# Designing a minibinder against the Mucispirillum ATP synthase epsilon chain

Target, the ATP synthase epsilon chain from Mucispirillum: MADKLFLELVSPEKLLVSSEVDNVFAVGLCGAFGLYPDHSPFCTELVPCVLTYAIGQETFKVIVSKGFLAVADNKVNVLVEKAVYVKDIDAAKIKAEYDVLSAELAGEIADNDIRREKETALKFCETALNN

Starting minibinder: SRRRGKEPWPIIRVAARAFSGDDDEEEIIDILEDEGLDDEEILERLLPLAYEKLRENAGRLGLDEEFFERFWNFIRSLLKKIFRRMREERRRRQ

Structure prediction before any mutation:
Amino acid sequence: MADKLFLELVSPEKLLVSSEVDNVFAVGLCGAFGLYPDHSPFCTELVPCVLTYAIGQETFKVIVSKGFLAVADNKVNVLVEKAVYVKDIDAAKIKAEYDVLSAELAGEIADNDIRREKETALKFCETALNN
Amino acid sequence: SRRRGKEPWPIIRVAARAFSGDDDEEEIIDILEDEGLDDEEILERLLPLAYEKLRENAGRLGLDEEFFERFWNFIRSLLKKIFRRMREERRRRQ
């Protein structure tokens, strides 16, 4: 059927979503985007964001870390380092991680790649805490 | 079998579908599920196949070389995490 997408969202720990969905929304390097059935082939790197998908009248929200999204032939494949449903967030744990990362980033970090990794992890925590 | 309950390779299956097309998903899954192969043998068979197929599909998606190399490095990083977790799980189950 050309009226649905098939979404698979996976991290190293588990396959989080494997379902027909009406649409998918996420944020890539070039900004926010939305996918509907019959979308042209497309691939993008993801930034930490809320990935949203709909099934009928229900909307589902997943906090995702960096990763990649590809769509072709109405199949949306999302590979991320970390993913958690908004409803399953442990706010105390995320806040503790946020505070550690924030303190580390306020200090000296000589390696630019390490600094970028911590900034990405901080953005994941911010995204989780604000939802 | 050892695969009962949870599928141990969901991210690799999804990666295969994302970029290899339908033709190679079964081959990648067969390699991952071959109980006669150890982790190193799986990597030796999987990585070259995945690289070639993902690179072919990158052309269809219009991806430039730099984007593809970042994607490939991401996939390799995830595979290493998966194998590390598998070794830890095997150790705990003895």

All structures here are computed, and every gain, loss or retention of binding is a prediction rather than a measurement.

## Round 1

Phe67Met and Phe74His, both in binder helix 4, are together predicted to impair binding. Phe67 lay against target Cys43, Thr44 and Phe68, while Met67 finds no lasting partner. Phe74 covered target Gly67, Phe68 and Leu79 through Glu81, but His74 reaches only Lys66, and the binder shifts. Losing aromatic cover over this largely nonpolar patch is a likely cost, though the substitutions cannot be separated. The starting design remains the template.

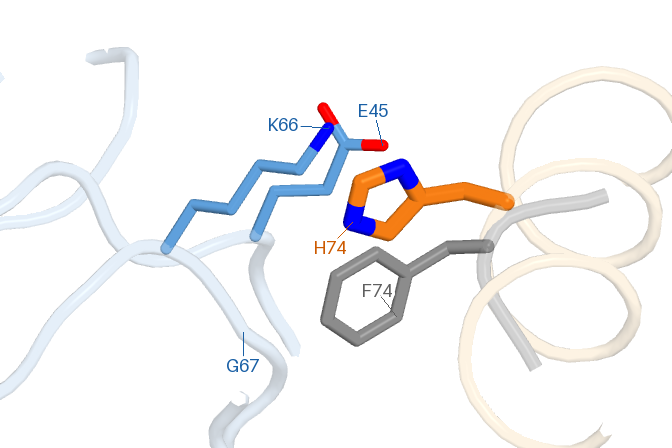
Phe74His near target Glu45, Lys66 and Gly67, with the old binder overlaid on the new pose, the old side chain gray, the new one orange and target residues blue. In every panel, a dashed line is a polar contact in that particular model; the description keeps to bonds found in a majority of the models.

## Round 2

Asp22Ser, in helix 2, is predicted to be neutral and is not kept. Serine gives up the salt bridge to target Lys75 without replacing it, suggesting that this charge pair contributes little.

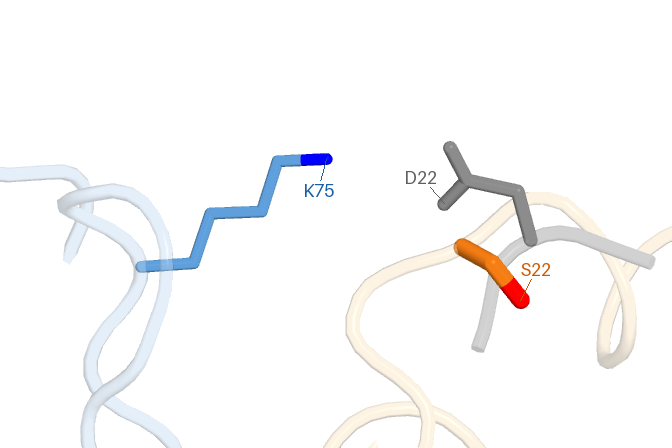
Asp22Ser beside target Lys75.

## Round 3

Arg85Leu, in helix 4, scores about level with the template, which stays. Arginine only grazed target Pro12 and Glu13. Leucine settles against Pro12, as does binder Lys81, but this added packing brings no predicted advantage.

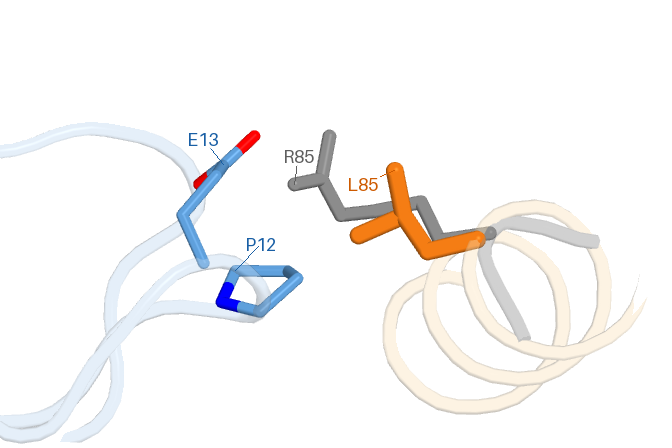
Arg85Leu with target Pro12 and Glu13.

## Round 4

Leu61Val, in helix 3, leaves predicted binding essentially unchanged and is set aside. Leucine merely brushed target Pro41, so the shorter valine, which makes no persistent contact, probably has little to lose.

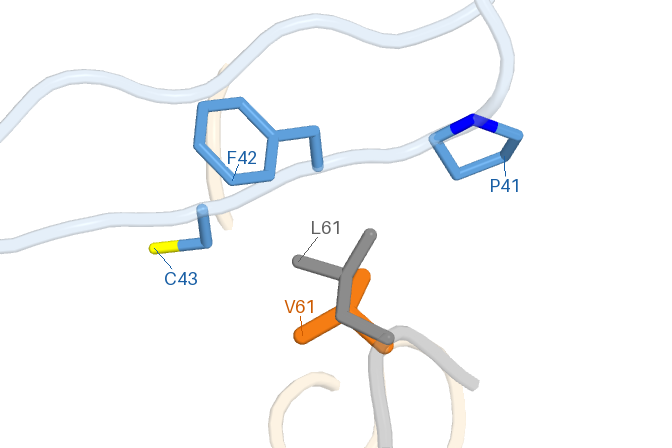
Leu61Val near target Pro41, Phe42 and Cys43.

## Round 5

Leu63Gly, in the loop before helix 4, and Arg70Phe, within that helix, come out behind in the prediction. Glycine removes most of the contact with target Cys43. Phenylalanine rests against target Glu45 but cannot form arginine's salt bridge. Either loss could matter, and neither substitution is kept.

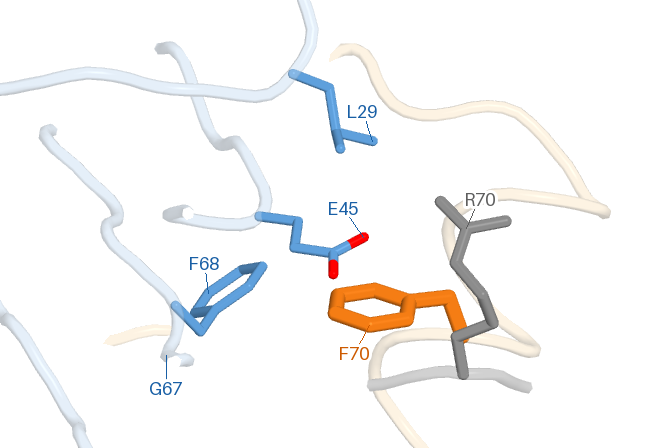
Arg70Phe among target Leu29, Glu45, Gly67 and Phe68.

## Round 6

Phe68Val, in binder helix 4, is predicted to be beneficial and enters the template. Neither side chain holds a contact with the target, and binder Ile11 loses touch with target Pro12. The contacts do not explain the gain, which may arise within the binder's own fold.

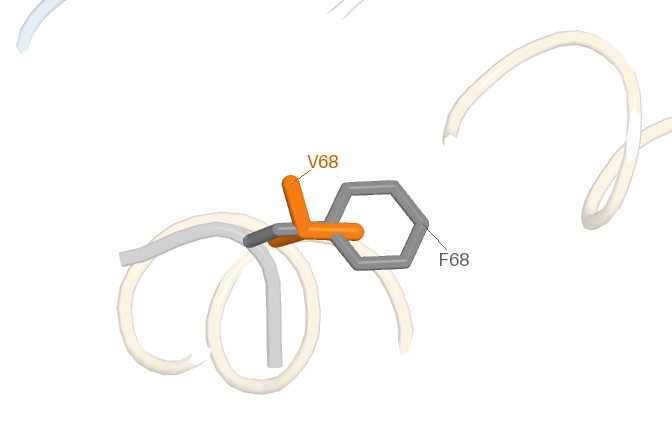
Phe68Val on the binder, with no target residue close enough to draw.

## Round 7

With Leu78Phe, in helix 4, the design scores far above the template and replaces it. Leucine touched target Pro12 and Glu81, whereas the ring spans Val10, Ser11, Pro12 and Leu79. A broad hydrophobic side chain appears to fill this mostly nonpolar site better. Helix 1 also readjusts: binder Ala15 takes over from Val14 against target Leu79, and Arg13 loses its salt bridge to target Glu8.

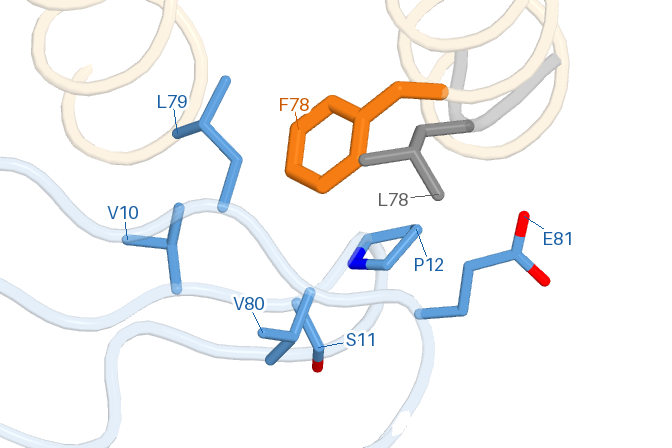
Leu78Phe with target Val10, Ser11, Pro12, Leu79, Val80 and Glu81.

## Round 8

Arg70Ser and Arg85Lys, both in helix 4, are predicted to be strongly deleterious as a pair and are dropped. Serine loses the salt bridge to target Glu45. In this template Arg85 hydrogen-bonds to the backbone of target Pro12 and Glu13, and lysine stays alongside without those bonds. Both arginines' polar interactions disappear at once, so their shares of the loss are unknown.

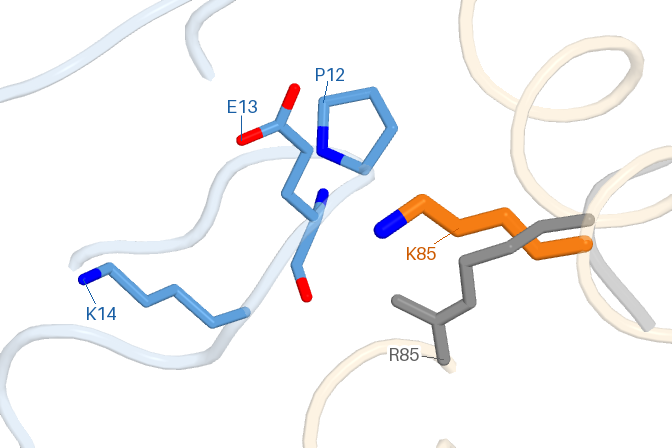
Arg85Lys beside target Pro12, Glu13 and Lys14.

## Round 9

Lys81Arg, in helix 4, falls far behind in the prediction and is not adopted. Arginine keeps lysine's contact with target Pro12 and adds a salt bridge to target Glu81. However, the binder shifts, and its Ile11, Ala15 and Arg17 part from target Lys14, Leu79 and Asn77, respectively. The new charge pair may come at the expense of helix 1's fit.

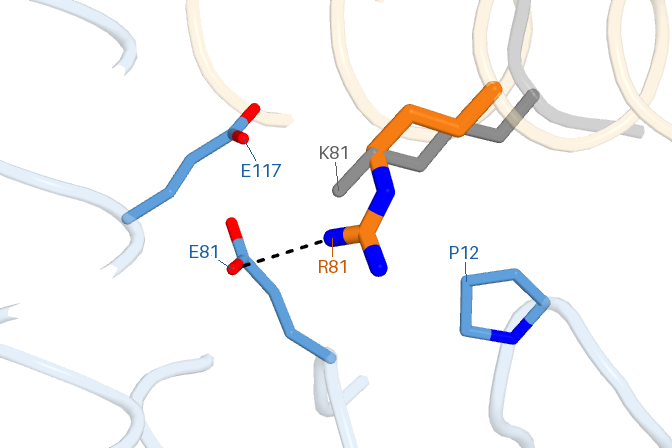
Lys81Arg with target Pro12, Glu81 and Glu117.

## Round 10

Asp23His, in helix 2, is neutral in the prediction, so the template stands. Histidine still lies against target Lys75 but lacks aspartate's salt bridge. As in round 2, pairing a charge with this lysine seems dispensable.

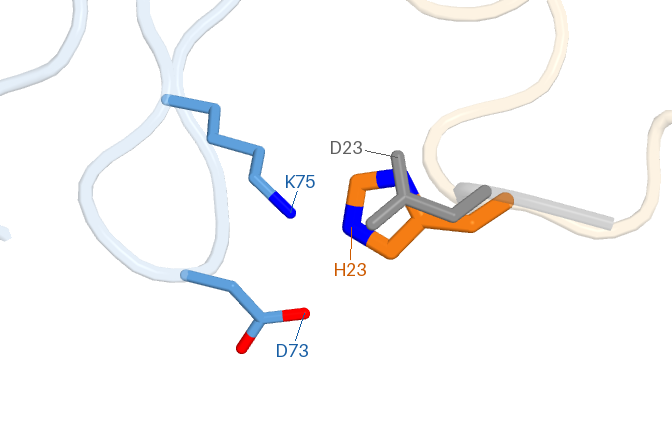
Asp23His near target Asp73 and Lys75.

## Round 11

Arg17Tyr, in helix 1, is predicted to impair binding severely and is discarded. Arginine formed a salt bridge with target Glu8 and leaned on Asn77, while tyrosine engages neither. Binder Val14 also loses target Glu8. The long, positive side chain plausibly anchors this helix at the acidic residue.

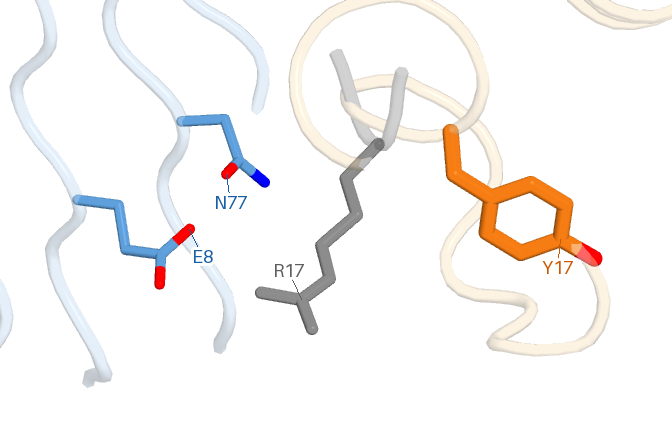
Arg17Tyr with target Glu8 and Asn77.

## Round 12

The loop substitution Leu63Gln scores far below the template, which is retained. Leucine only skimmed target Cys43 here, whereas glutamine sits against it and hydrogen-bonds to its backbone. Elsewhere, binder Arg17 leaves target Asn77 and Asp23 leaves target Lys75. These changes do not clearly explain so large a drop, but an added hydrogen bond evidently guarantees no gain.

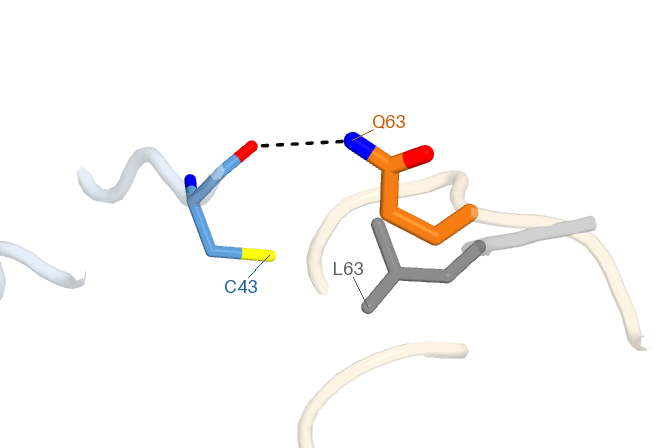
Leu63Gln next to target Cys43.

## Round 13

Arg70Tyr, in helix 4, is predicted to be deleterious and is not kept. Tyrosine hydrogen-bonds to target Glu45 and touches target Phe68, but the salt bridge is gone. Together with the phenylalanine and serine variants, this suggests that Glu45 is best met by a positive charge.

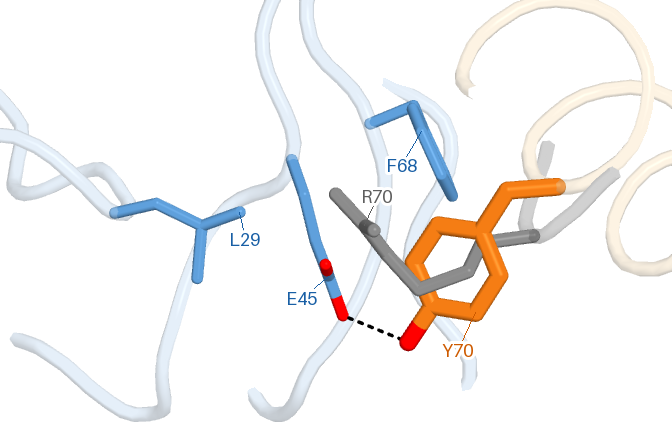
Arg70Tyr among target Leu29, Glu45 and Phe68.

## Round 14

Pro10Arg in helix 1 and Phe67Met in helix 4 together come out ahead in the prediction, and both join the template. Proline had no stable contact in the preceding template, while arginine lies along target Leu15. Binder Glu7 and Ile11 also reach Leu15, with Glu7 hydrogen-bonding to its backbone. Methionine keeps target Phe68 and trades Cys43, Thr44 and Glu45 for Leu29.

Better coverage of Leu15 may help, but neither substitution is tested alone. Phe67Met also appeared in round 1, so its effect may depend on its surroundings.

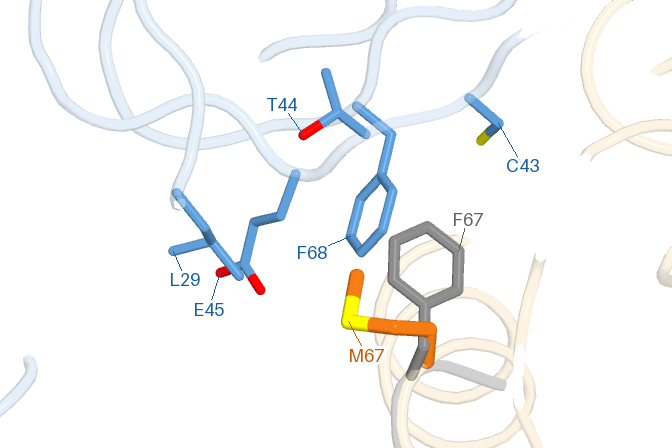
Phe67Met with target Leu29, Cys43, Thr44, Glu45 and Phe68.

## Round 15

Ile11Leu in helix 1, combined with Leu63Gln in the loop, is predicted to impair binding, and the template is unchanged. Leu11 keeps target Val10, Lys14 and Leu15 and adds Pro12. Gln63 touches target Cys43 as leucine did, but binder Glu7 loses its hold on target Lys14 and Leu15. Since glutamine was unfavorable alone in round 12, Leu11 need not be responsible.

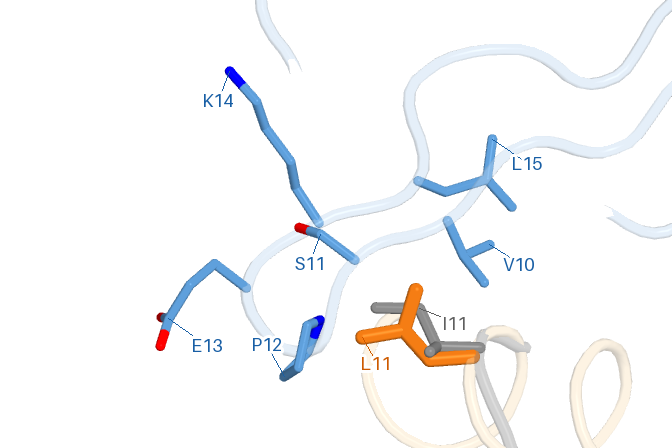
Ile11Leu along target residues Val10 through Leu15.

## Round 16

Ala18Leu, in helix 1, scores below the template and is left out. Alanine touched target Leu79, and leucine extends to Phe68, Ala70 and Asn77 as well. Meanwhile, binder Asp22 and Arg60 lose contact with target Lys75 and Pro41. The larger side chain may prop the surfaces apart despite its added contacts.

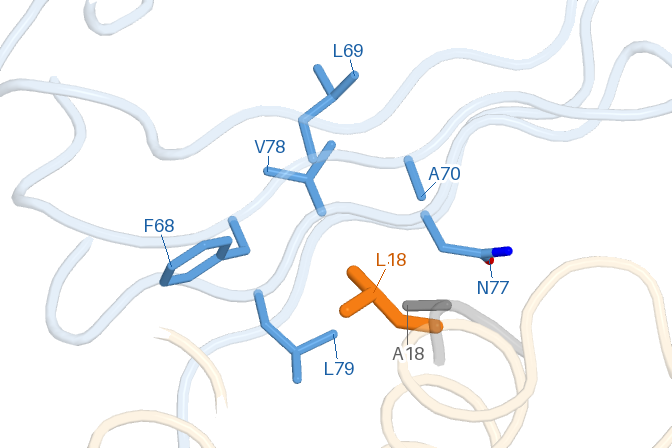
Ala18Leu with target Phe68, Ala70, Asn77 and Leu79.

## Round 17

Leu63Ile in the loop and Phe78Val in helix 4 come out far behind in the prediction, and neither is carried forward. Isoleucine preserves the contact with target Cys43. Valine retains only target Pro12, abandoning Val10, Ser11 and Leu79. Round 7 makes the missing ring the likelier cause, although this pair does not isolate it.

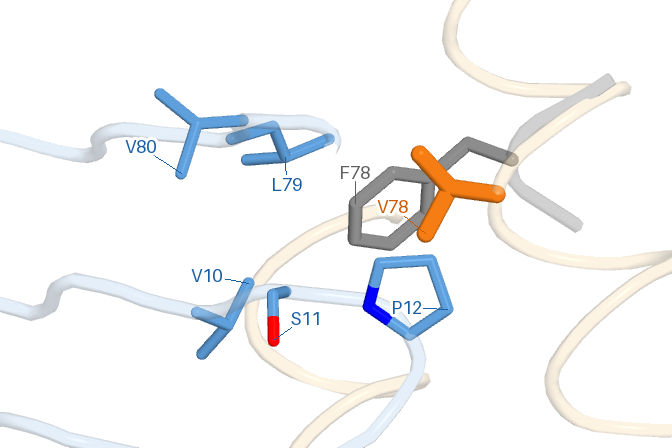
Phe78Val near target Val10, Ser11, Pro12, Leu79 and Val80.

## Round 18

Arg17Tyr, tried in helix 1 of the updated template, is predicted to be deleterious and is not adopted. Tyrosine now rests on target Lys75, and binder Val14 gains a backbone hydrogen bond to target Asn77. The salt bridge to target Glu8 is lost in both backgrounds, making it the likely common cause.

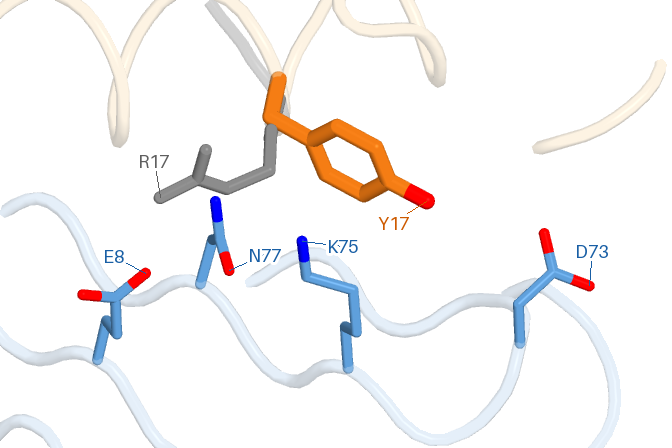
Arg17Tyr with target Glu8, Asp73, Lys75 and Asn77.

## The final design and what the target wants

The best design comes from round 14 and carries Pro10Arg, Phe67Met, Phe68Val and Leu78Phe. It scores far above the start, with a confidently modelled interface.

Final minibinder: SRRRGKEPWRIIRVAARAFSGDDDEEEIIDILEDEGLDDEEILERLLPLAYEKLRENAGRLGLDEEMVERFWNFIRSFLKKIFRRMREERRRRQ

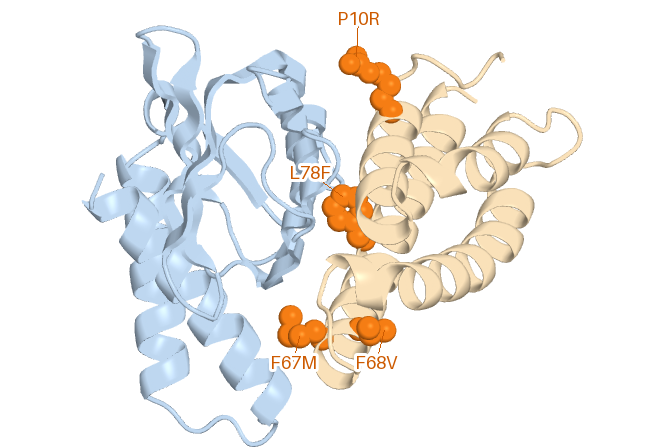
The final complex, with the target pale blue, the binder pale orange and side chains that differ from the start as orange spheres.

The predictions favor aromatic side chains from helix 4 over the target's nonpolar surface. The clearest case is binder Phe78, across target Val10, Ser11, Pro12 and Leu79. Binder Phe74 and Phe71 continue that cover over target Phe68, though Phe74 is changed only in a pair and Phe71 never. Helix 1 supplies smaller hydrophobic residues, with Ile11 and Val14 against target Val10 and a compact Ala18 against target Leu79.

Around this core, the predictions favor binder Arg17 opposite target Glu8 and Arg70 opposite target Glu45. Arg85 at the target's Pro12–Glu13 backbone has weaker support. Arg10 and Met67 are favored as a pair, and Val68 helps without touching the target. Removing a salt bridge to target Lys75 makes little predicted difference.

The changes to avoid, by these predictions, are a small side chain at binder position 78, leucine at 18, uncharged residues at 17 or 70, glutamine at 63 and arginine at 81. Several of these add a contact or bond and still score lower, so each new interaction is best judged by its effect on the whole interface.